Target, a tail assembly chaperone from Ligilactobacillus ruminis: MELKINGHNVGLVFGMAFVRELNHLAGVATKEGINLGMALQTTIPSLLGADPVAIANVIYAATAHVKIGRPTQEDVDAYLESEVEDWDKLAEKLVAELEKSNVTKGPLQAMKAAAAENQN

Starting design, a 70-residue minibinder: SLGAFLYAVATAKNAEELKEVLRNFNIEKFSEDEVEQGLEFVEFIARRRGWKIEEKFIEEFRRRWEEAQQ

Predicted complex (target, then binder):
């Protein structure tokens, strides 16, 4: 998945760098109890609800693989403010990427299963 | 877990399904912070989807959790 941010095509990669960056972003927002995978457990539901802040954080974290010329958080925010017409469709695309990724698909499926199980 | 609750809330298909999640989800082990986070998210989803959730459902959710702590 690619986005054109500041006139440059930026590839979104949902690998280990993404998960580490997402955990780091959640740690800044939460002062205690930072654990591996904790950010995914709160971010995925917010993404499913098409929360603009969650969308921005997911996209920004997905650029963590870029070593030179990585867009800033402010660049991602500005892109979303000017270019997004349908937040729900963008959120759906991002969820689909998480479902395909070797590092995020397992936690996502576990969350689905736990949600279903807790309604018995 | 809070994550599973949030997922169930986010994937509810209509207001009635959201009310079912509020009524039935096993929240006995939630901390007070998790209860408040869960309810904030319920309000976020309901507002975003244009659903009205009557305060009695929120009050019942809180009461159910409080009784489980005793």
């Amino acid at each position: 998945m690619e986005l054109k941010i500041n006139g440059h095509n930026v590839g979104l990669v949902f690998g280990m760098a993404f998960v580490r960056e997402l955990n780091h972003l959640a740690g800044v927002a939460t002062k205690e109890g930072i654990n591996l995978g904790m950010a995914l457990q709160t971010t995925i539901p917010s993404l499913l609800g098409a929360d603009p802040v969650a969308i921005a954080n997911v996209i920004y974290a997905a650029t963590a693989h870029v070593k030179i010329g990585r867009p800033t958080q402010e660049d991602v925010d500005a892109y979303l403010e000017s270019e997004v017409e349908d937040w729900d469709k963008l959120a759906e695309k991002l969820v689909a990427e998480l479902e395909k990724s070797n590092v995020t698909k397992g936690p996502l499926q576990a969350m689905k299963a736990a949600a279903a199980e807790n309604q018995n | 877990s809070l994550g599973a609750f949030l997922y169930a809330v986010a994937t509810a298909k209509n207001a009635e399904e959201l009310k079912e999640v509020l009524r039935n989800f096993n929240i006995e082990k939630f901390s007070e912070d998790e209860v408040e986070q869960g309810l904030e998210f319920v309000e976020f989803i309901a507002r975003r989807r244009g659903w009205k959730i009557e305060e009695k459902f929120i009050e019942e959710f809180r009461r159910r959790w409080e009784e489980a702590q005793q």

The site was mostly helical and took in two stretches of the target, Q41 to D51 and L108 to N120, along with W87 and D88. The binder faced it with helix 1, helix 3 and the loop after helix 2. All structures were modelled and all binding outcomes were predicted from them, so nothing here was measured.

## Trial 1: A4P

A4, in binder helix 1, lay against target A114. In the prediction, A4P seemed to help binding greatly, and it was kept. The proline retained target A114 and added A115. Its ring probably covered these small side chains more fully, and it may have stiffened the first turn of the helix, where proline is well tolerated.

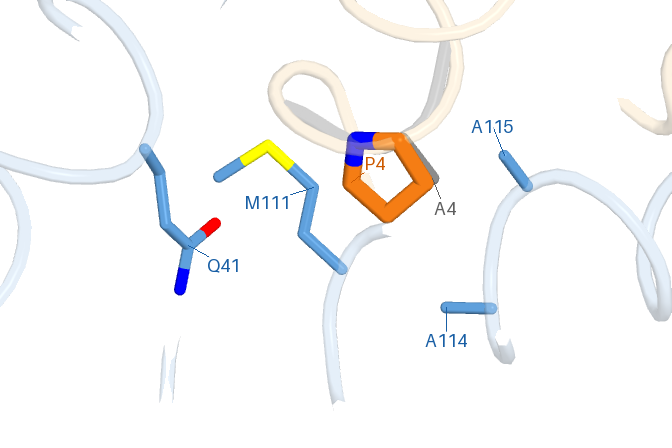
A4P beside target Q41, M111, A114 and A115, with the old side chain gray, the new one orange and target residues blue. Here and below, any dashes link polar atoms that lie close in one sampled model; the discussion ignores those that don't recur across predictions.

## Trial 2: S1P

S1, at the binder's N-terminus, only grazed target Q41. With S1P in place, the binder was predicted to match the best design so far, and the swap was dropped. The proline had no lasting contact with the target, suggesting that the serine's light touch had mattered little.

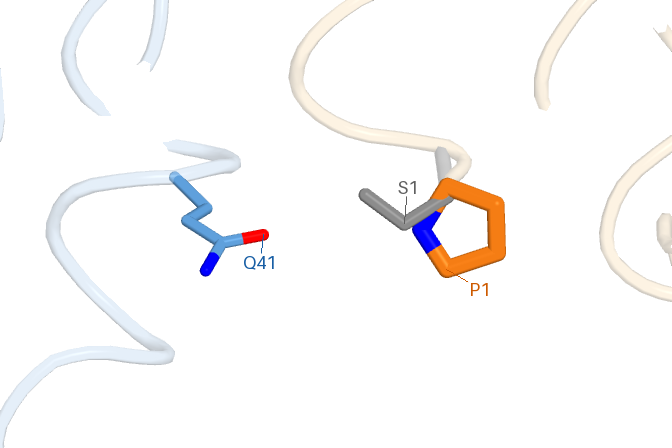
S1P with target Q41.

## Trial 3: F44V

F44, in binder helix 3, rested on target G49 and D51. The F44V swap reduced predicted affinity and was discarded. Valine reached neither residue, and binder R48 lost its salt bridge to target D88. Binder T11 gained a contact with target L48, and binder R49 a hydrogen bond to its backbone, but these apparently did not compensate. One possible cost was valine's β-branching, which suits helices poorly.

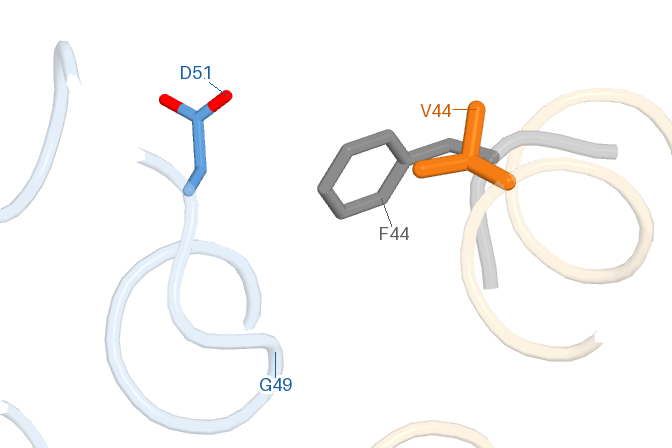
F44V with target G49 and D51.

## Trial 4: F44Q

F44Q replaced the same ring over target G49 and D51. It seemed to make little difference to computed binding and was not kept. Like valine, glutamine lost both contacts and the salt bridge from binder R48 to target D88, so those losses alone could not explain valine's result. Glutamine's greater comfort in a helix may have been the difference.

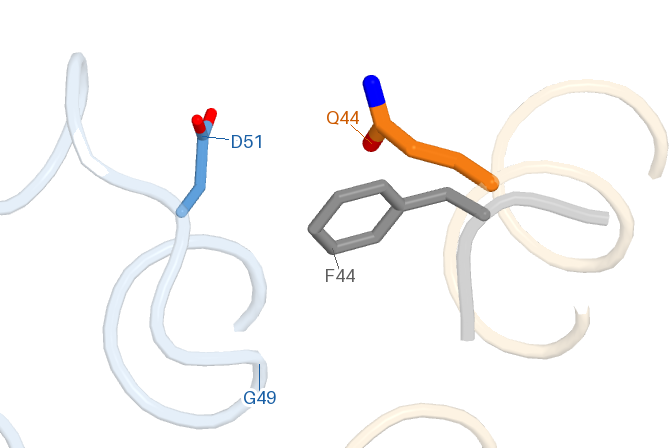
F44Q with target G49 and D51.

## Trial 5: G3P and N26R

G3, in binder helix 1, brushed target Q41, P45 and M111. Binder loop residue N26 lay against target N118, their backbones joined by a hydrogen bond. With G3P and N26R, the binder was predicted to outbind the best design so far, and both swaps were carried forward.

P3 settled against target Q41, while R26 kept both interactions with target N118 and added a hydrogen bond to the backbone of target E117. Binder T11 gained target L48, and binder F44 lost target G49. A stiffer helix start or arginine's longer reach could have helped, but neither swap was tested alone.

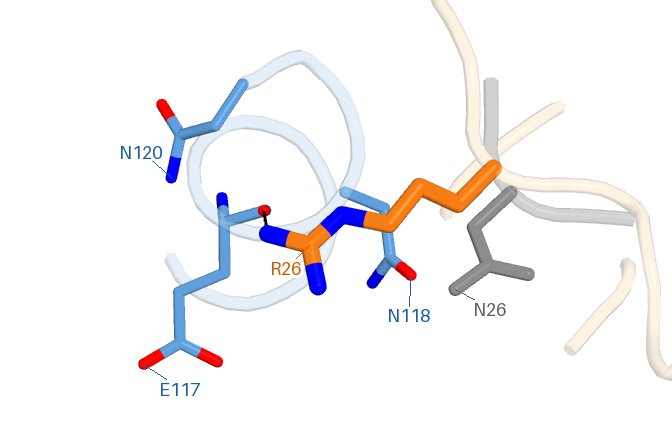
N26R with target E117, N118 and N120.

## Trial 6: P4L

Binder P4 covered target A114 and A115. The P4L swap lowered modelled affinity, so proline stayed. Leucine touched target M111 and A114 but left A115. Binder P3 also lost target Q41, although binder N24 gained a backbone hydrogen bond with target N120. Since proline outdid both alanine and leucine, its compact, rigid shape probably mattered more than hydrophobic bulk.

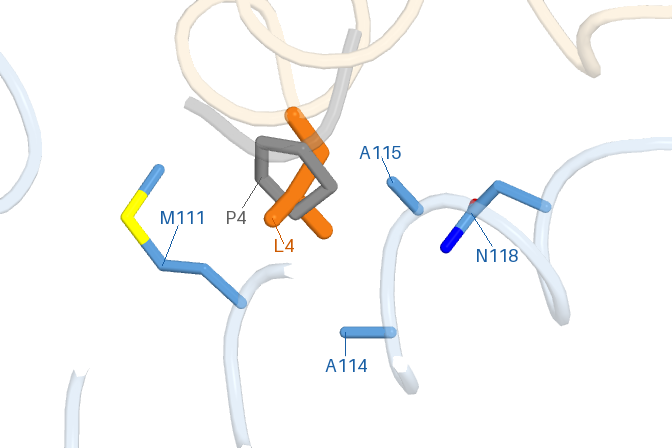
P4L with target M111, A114, A115 and N118.

## Trial 7: Y7L and A10I

In binder helix 1, Y7 spanned target I44, L48, M111, K112 and A115, and A10 sat against target P45 and L48. Together, Y7L and A10I seemed to hurt predicted binding severely and were rejected. The variant could not be placed reliably on the target. Removing the broad ring or crowding the alanine's space could each have been responsible.

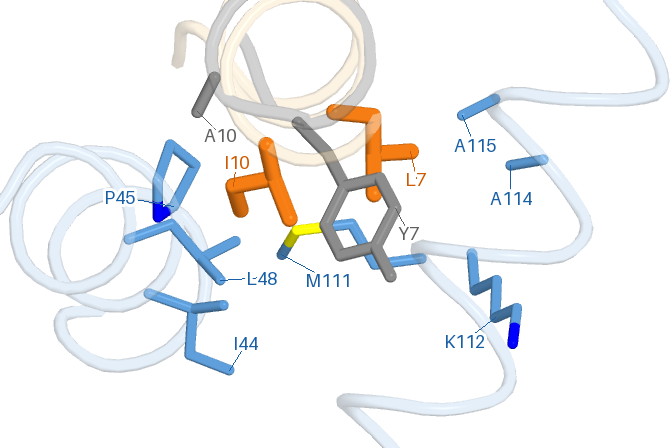
Y7L and A10I laid onto the earlier design's pose, with target I44, P45, L48, M111, K112, A114 and A115.

## Trial 8: N24T

N24, in binder helix 2, made glancing contact with target N118 and Q119. With N24T, predicted binding was about level with the best design so far, and asparagine stayed. Threonine skimmed the same residues, and binder F44 regained target G49. Exchanging small polar side chains at the rim probably changed little.

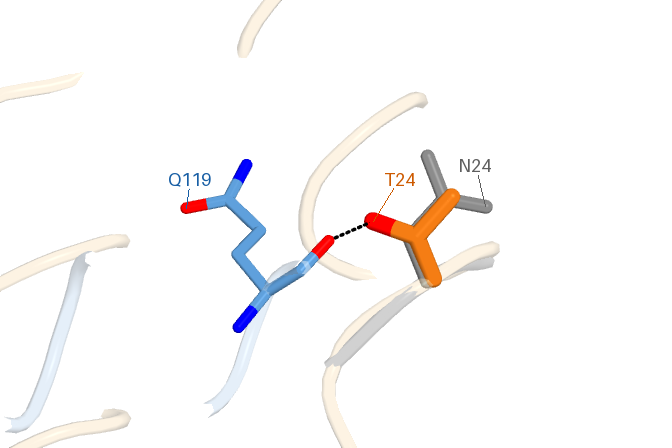
N24T with target Q119.

## Trial 9: E60G

E60, in binder helix 4, had no persistent contact with the target. The E60G swap was roughly neutral for computed affinity and was not adopted. Glycine made no contact either, and the position was probably too remote to matter.

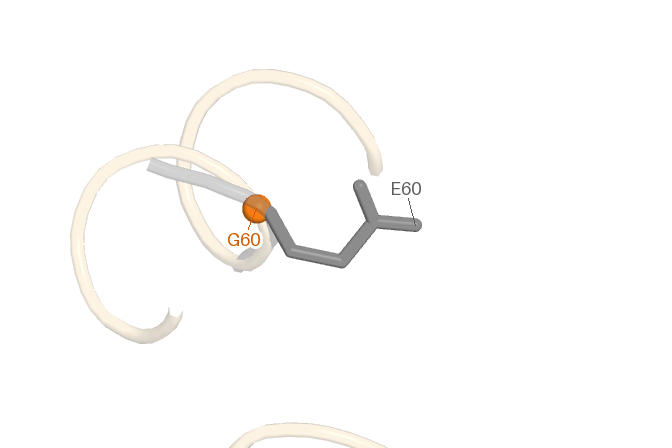
E60G, with no target residue close enough to draw.

## Trial 10: F25L

Binder loop residue F25 lay across target A115, N118 and Q119. F25L seemed to do great harm to modelled binding and was discarded. Leucine held target N118 and Q119 but missed A115, and binder T11 lost target L48. The long, flat ring likely fitted this end of the target helix in a way that branched leucine could not.

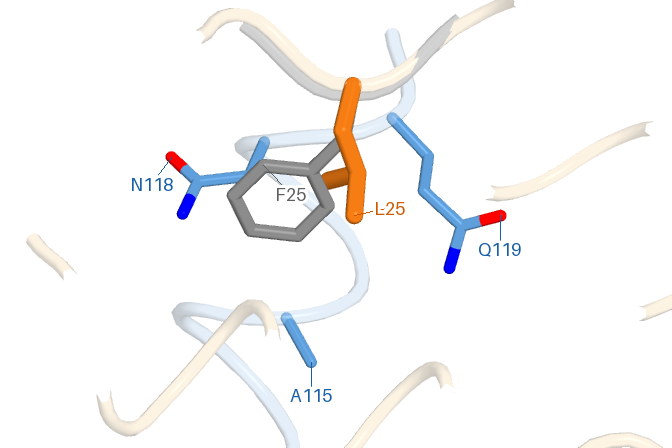
F25L with target A115, N118 and Q119.

## Trial 11: L6Q

L6, in binder helix 1, leaned on target P45. With L6Q in place, the binder was expected to bind more tightly than the best design so far, and the swap was kept. Glutamine still touched target P45, and binder F44 recovered target G49. That recovery had brought no gain with N24T, so the contacts did not clearly explain the result. A polar tip may have suited a partly exposed position.

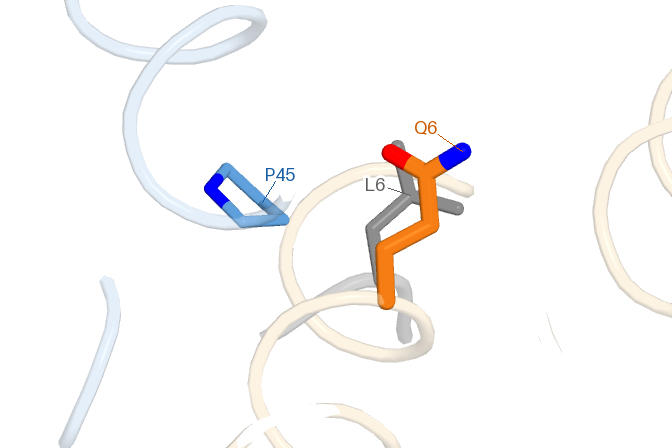
L6Q with target P45.

## Trial 12: Y7V and R26Q

Binder Y7 bridged target I44 and L48 to M111, K112 and A115, while binder R26 held target N118. Y7V with R26Q reduced predicted affinity, and neither was kept.

Valine traded target I44 for P45 and retained the rest. Glutamine preserved the contact and backbone bond with target N118 and added a hydrogen bond to target N120. Binder P4 lost target A115, and binder F44 lost target G49. A looser fit without the tyrosine ring was a plausible cause, but the two swaps were not separated.

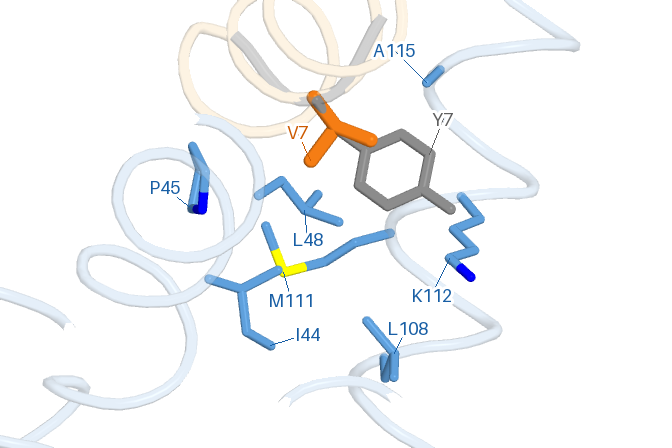
Y7V with target I44, P45, L48, L108, M111, K112 and A115.

## Trial 13: N24Y and I45H

Binder N24 lightly touched target N118 and Q119, and I45, in binder helix 3, just reached target G49. N24Y and I45H together seemed to weaken computed binding sharply and were dropped. Tyrosine only grazed target N118, Q119 and N120. Histidine pressed against target G49, which binder F44 lost. These modest changes did not account for so large a fall. Replacing a hydrophobic isoleucine may have disturbed the binder's own core, though tyrosine could also have contributed.

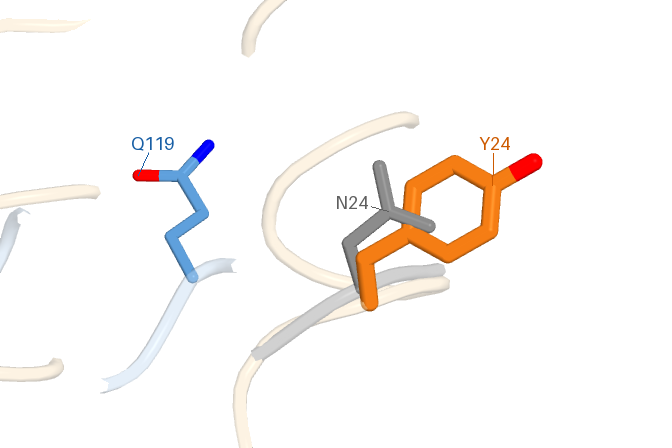
N24Y with target Q119.

## Trial 14: F41L

F41, in binder helix 3, covered target P45 and S46. With F41L, the binder was predicted to fall far short of the best design so far, so phenylalanine stayed. Leucine lost target S46 and scarcely reached P45. Aromatic rings stack well against proline, and the shorter side chain probably could not replace that interaction.

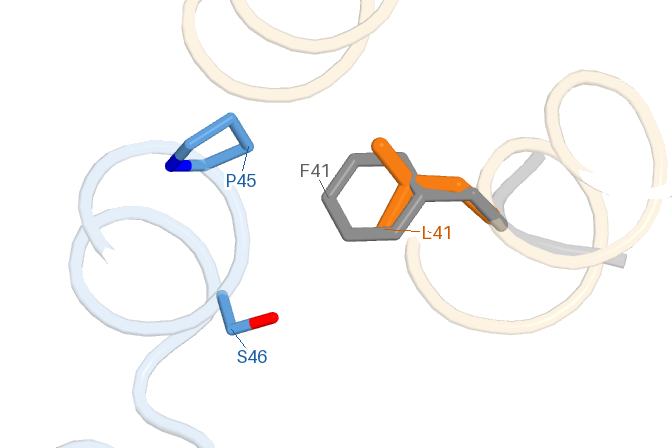
F41L with target P45 and S46.

## Trial 15: F25K

F25K replaced the binder ring that lay over target A115, N118 and Q119. The swap lowered predicted affinity and was rejected. Lysine kept target N118 and Q119 and formed a hydrogen bond to the backbone of A115. Its long chain and polar tip may have partly stood in for the ring, consistent with a milder loss than leucine had caused in an earlier design.

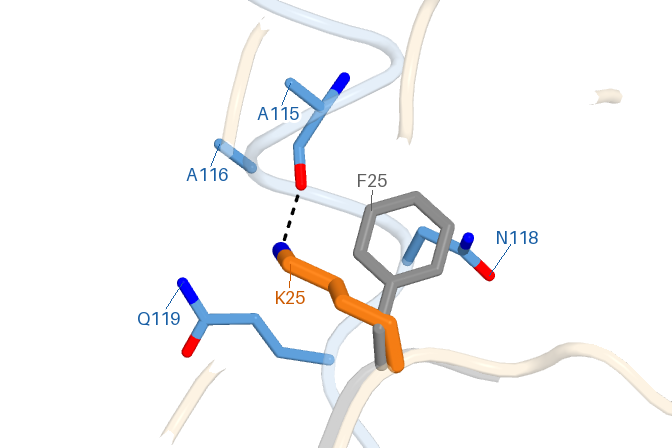
F25K with target A115, A116, N118 and Q119.

## Trial 16: A10G

A10, in binder helix 1, nestled against target L48. In the model, A10G seemed to hurt binding, and alanine was retained. Glycine made only faint contact with target L48, and binder F41, F44 and R48 lost target S46, D51 and A50, respectively. Removing the methyl group probably left a gap and loosened the helix, with effects that spread to helix 3.

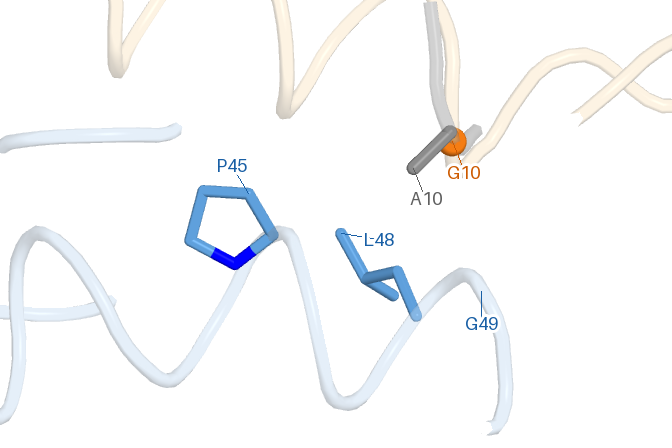
A10G with target P45, L48 and G49.

## Trial 17: F25P and R48Y

Binder F25 contacted target A115, N118 and Q119. R48, in binder helix 3, hydrogen-bonded to the backbone of target G49, touched A50 and formed a salt bridge with D88. With F25P and R48Y, the binder was predicted to bind far more weakly than the best design so far, and both were discarded. No dependable binding arrangement emerged. Proline removed a ring that had already proved hard to replace, and tyrosine could not form the salt bridge, but their separate costs were unknown.

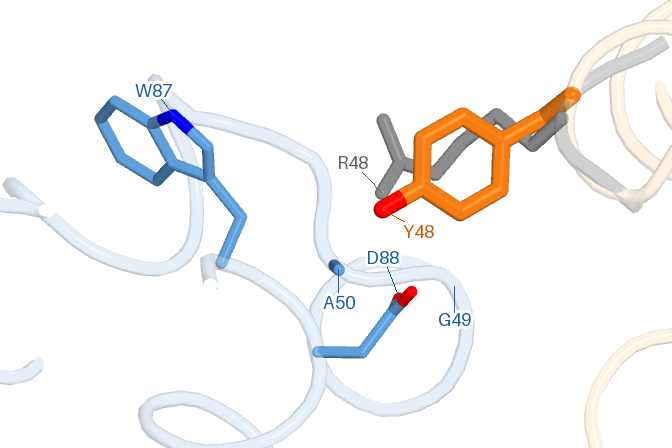
R48Y laid onto the earlier design's pose, with target G49, A50, W87 and D88.

## Trial 18: Q6F and R49E

Binder Q6 touched target P45, and R49, in binder helix 3, hydrogen-bonded to the backbone of target L48. Q6F with R49E greatly reduced computed affinity, and neither was kept. The variant's position on the target was too uncertain to assign contacts. A glutamate side chain cannot donate a hydrogen bond to a backbone carbonyl, and phenylalanine may have crowded target P45, so either swap could have caused the loss.

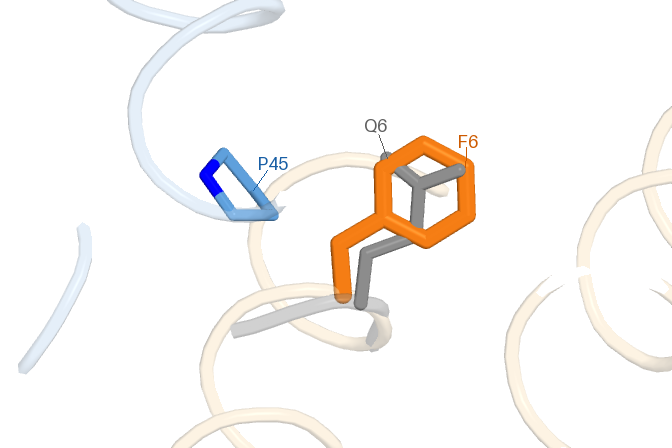
Q6F laid onto the earlier design's pose, with target P45.

## The final design

The best design overall carried G3P, A4P, L6Q and N26R. It was predicted to bind far better than the start, with a confidently modelled interface.

Final sequence: SLPPFQYAVATAKNAEELKEVLRNFRIEKFSEDEVEQGLEFVEFIARRRGWKIEEKFIEEFRRRWEEAQQ

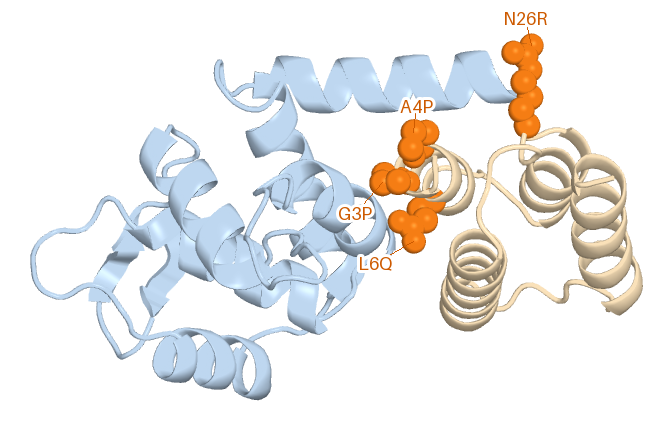
The whole final complex, with the target pale blue, the binder pale orange and side chains that differ from the start as orange spheres.

## What this target wants from a binder

The predictions most clearly favored aromatic rings at two binder positions: F25 over target A115, N118 and Q119, and F41 over target P45 and S46. Leucine was a very poor substitute at both, and lysine also fell short at 25. Binder Y7 linked the two target stretches and looked worth keeping, although it was only replaced in paired swaps.

Along binder helix 1, the models favored proline at 4 against target A114 and A115, glutamine over leucine at 6 beside target P45, and alanine over glycine at 10 against target L48. Binder P3 and R26 were favored as a pair, with the backbone at 26 bonded to target N118.

Binder R48 and R49 supplied hydrogen bonds to the target backbone, and the paired swaps that removed either fared very badly, as did N24Y with I45H. The salt bridge to target D88 appeared dispensable, however, since it was lost without a clear penalty in F44Q. Valine was best avoided at binder position 44, and the single swaps at binder positions 1, 24 and 60 offered no predicted gain.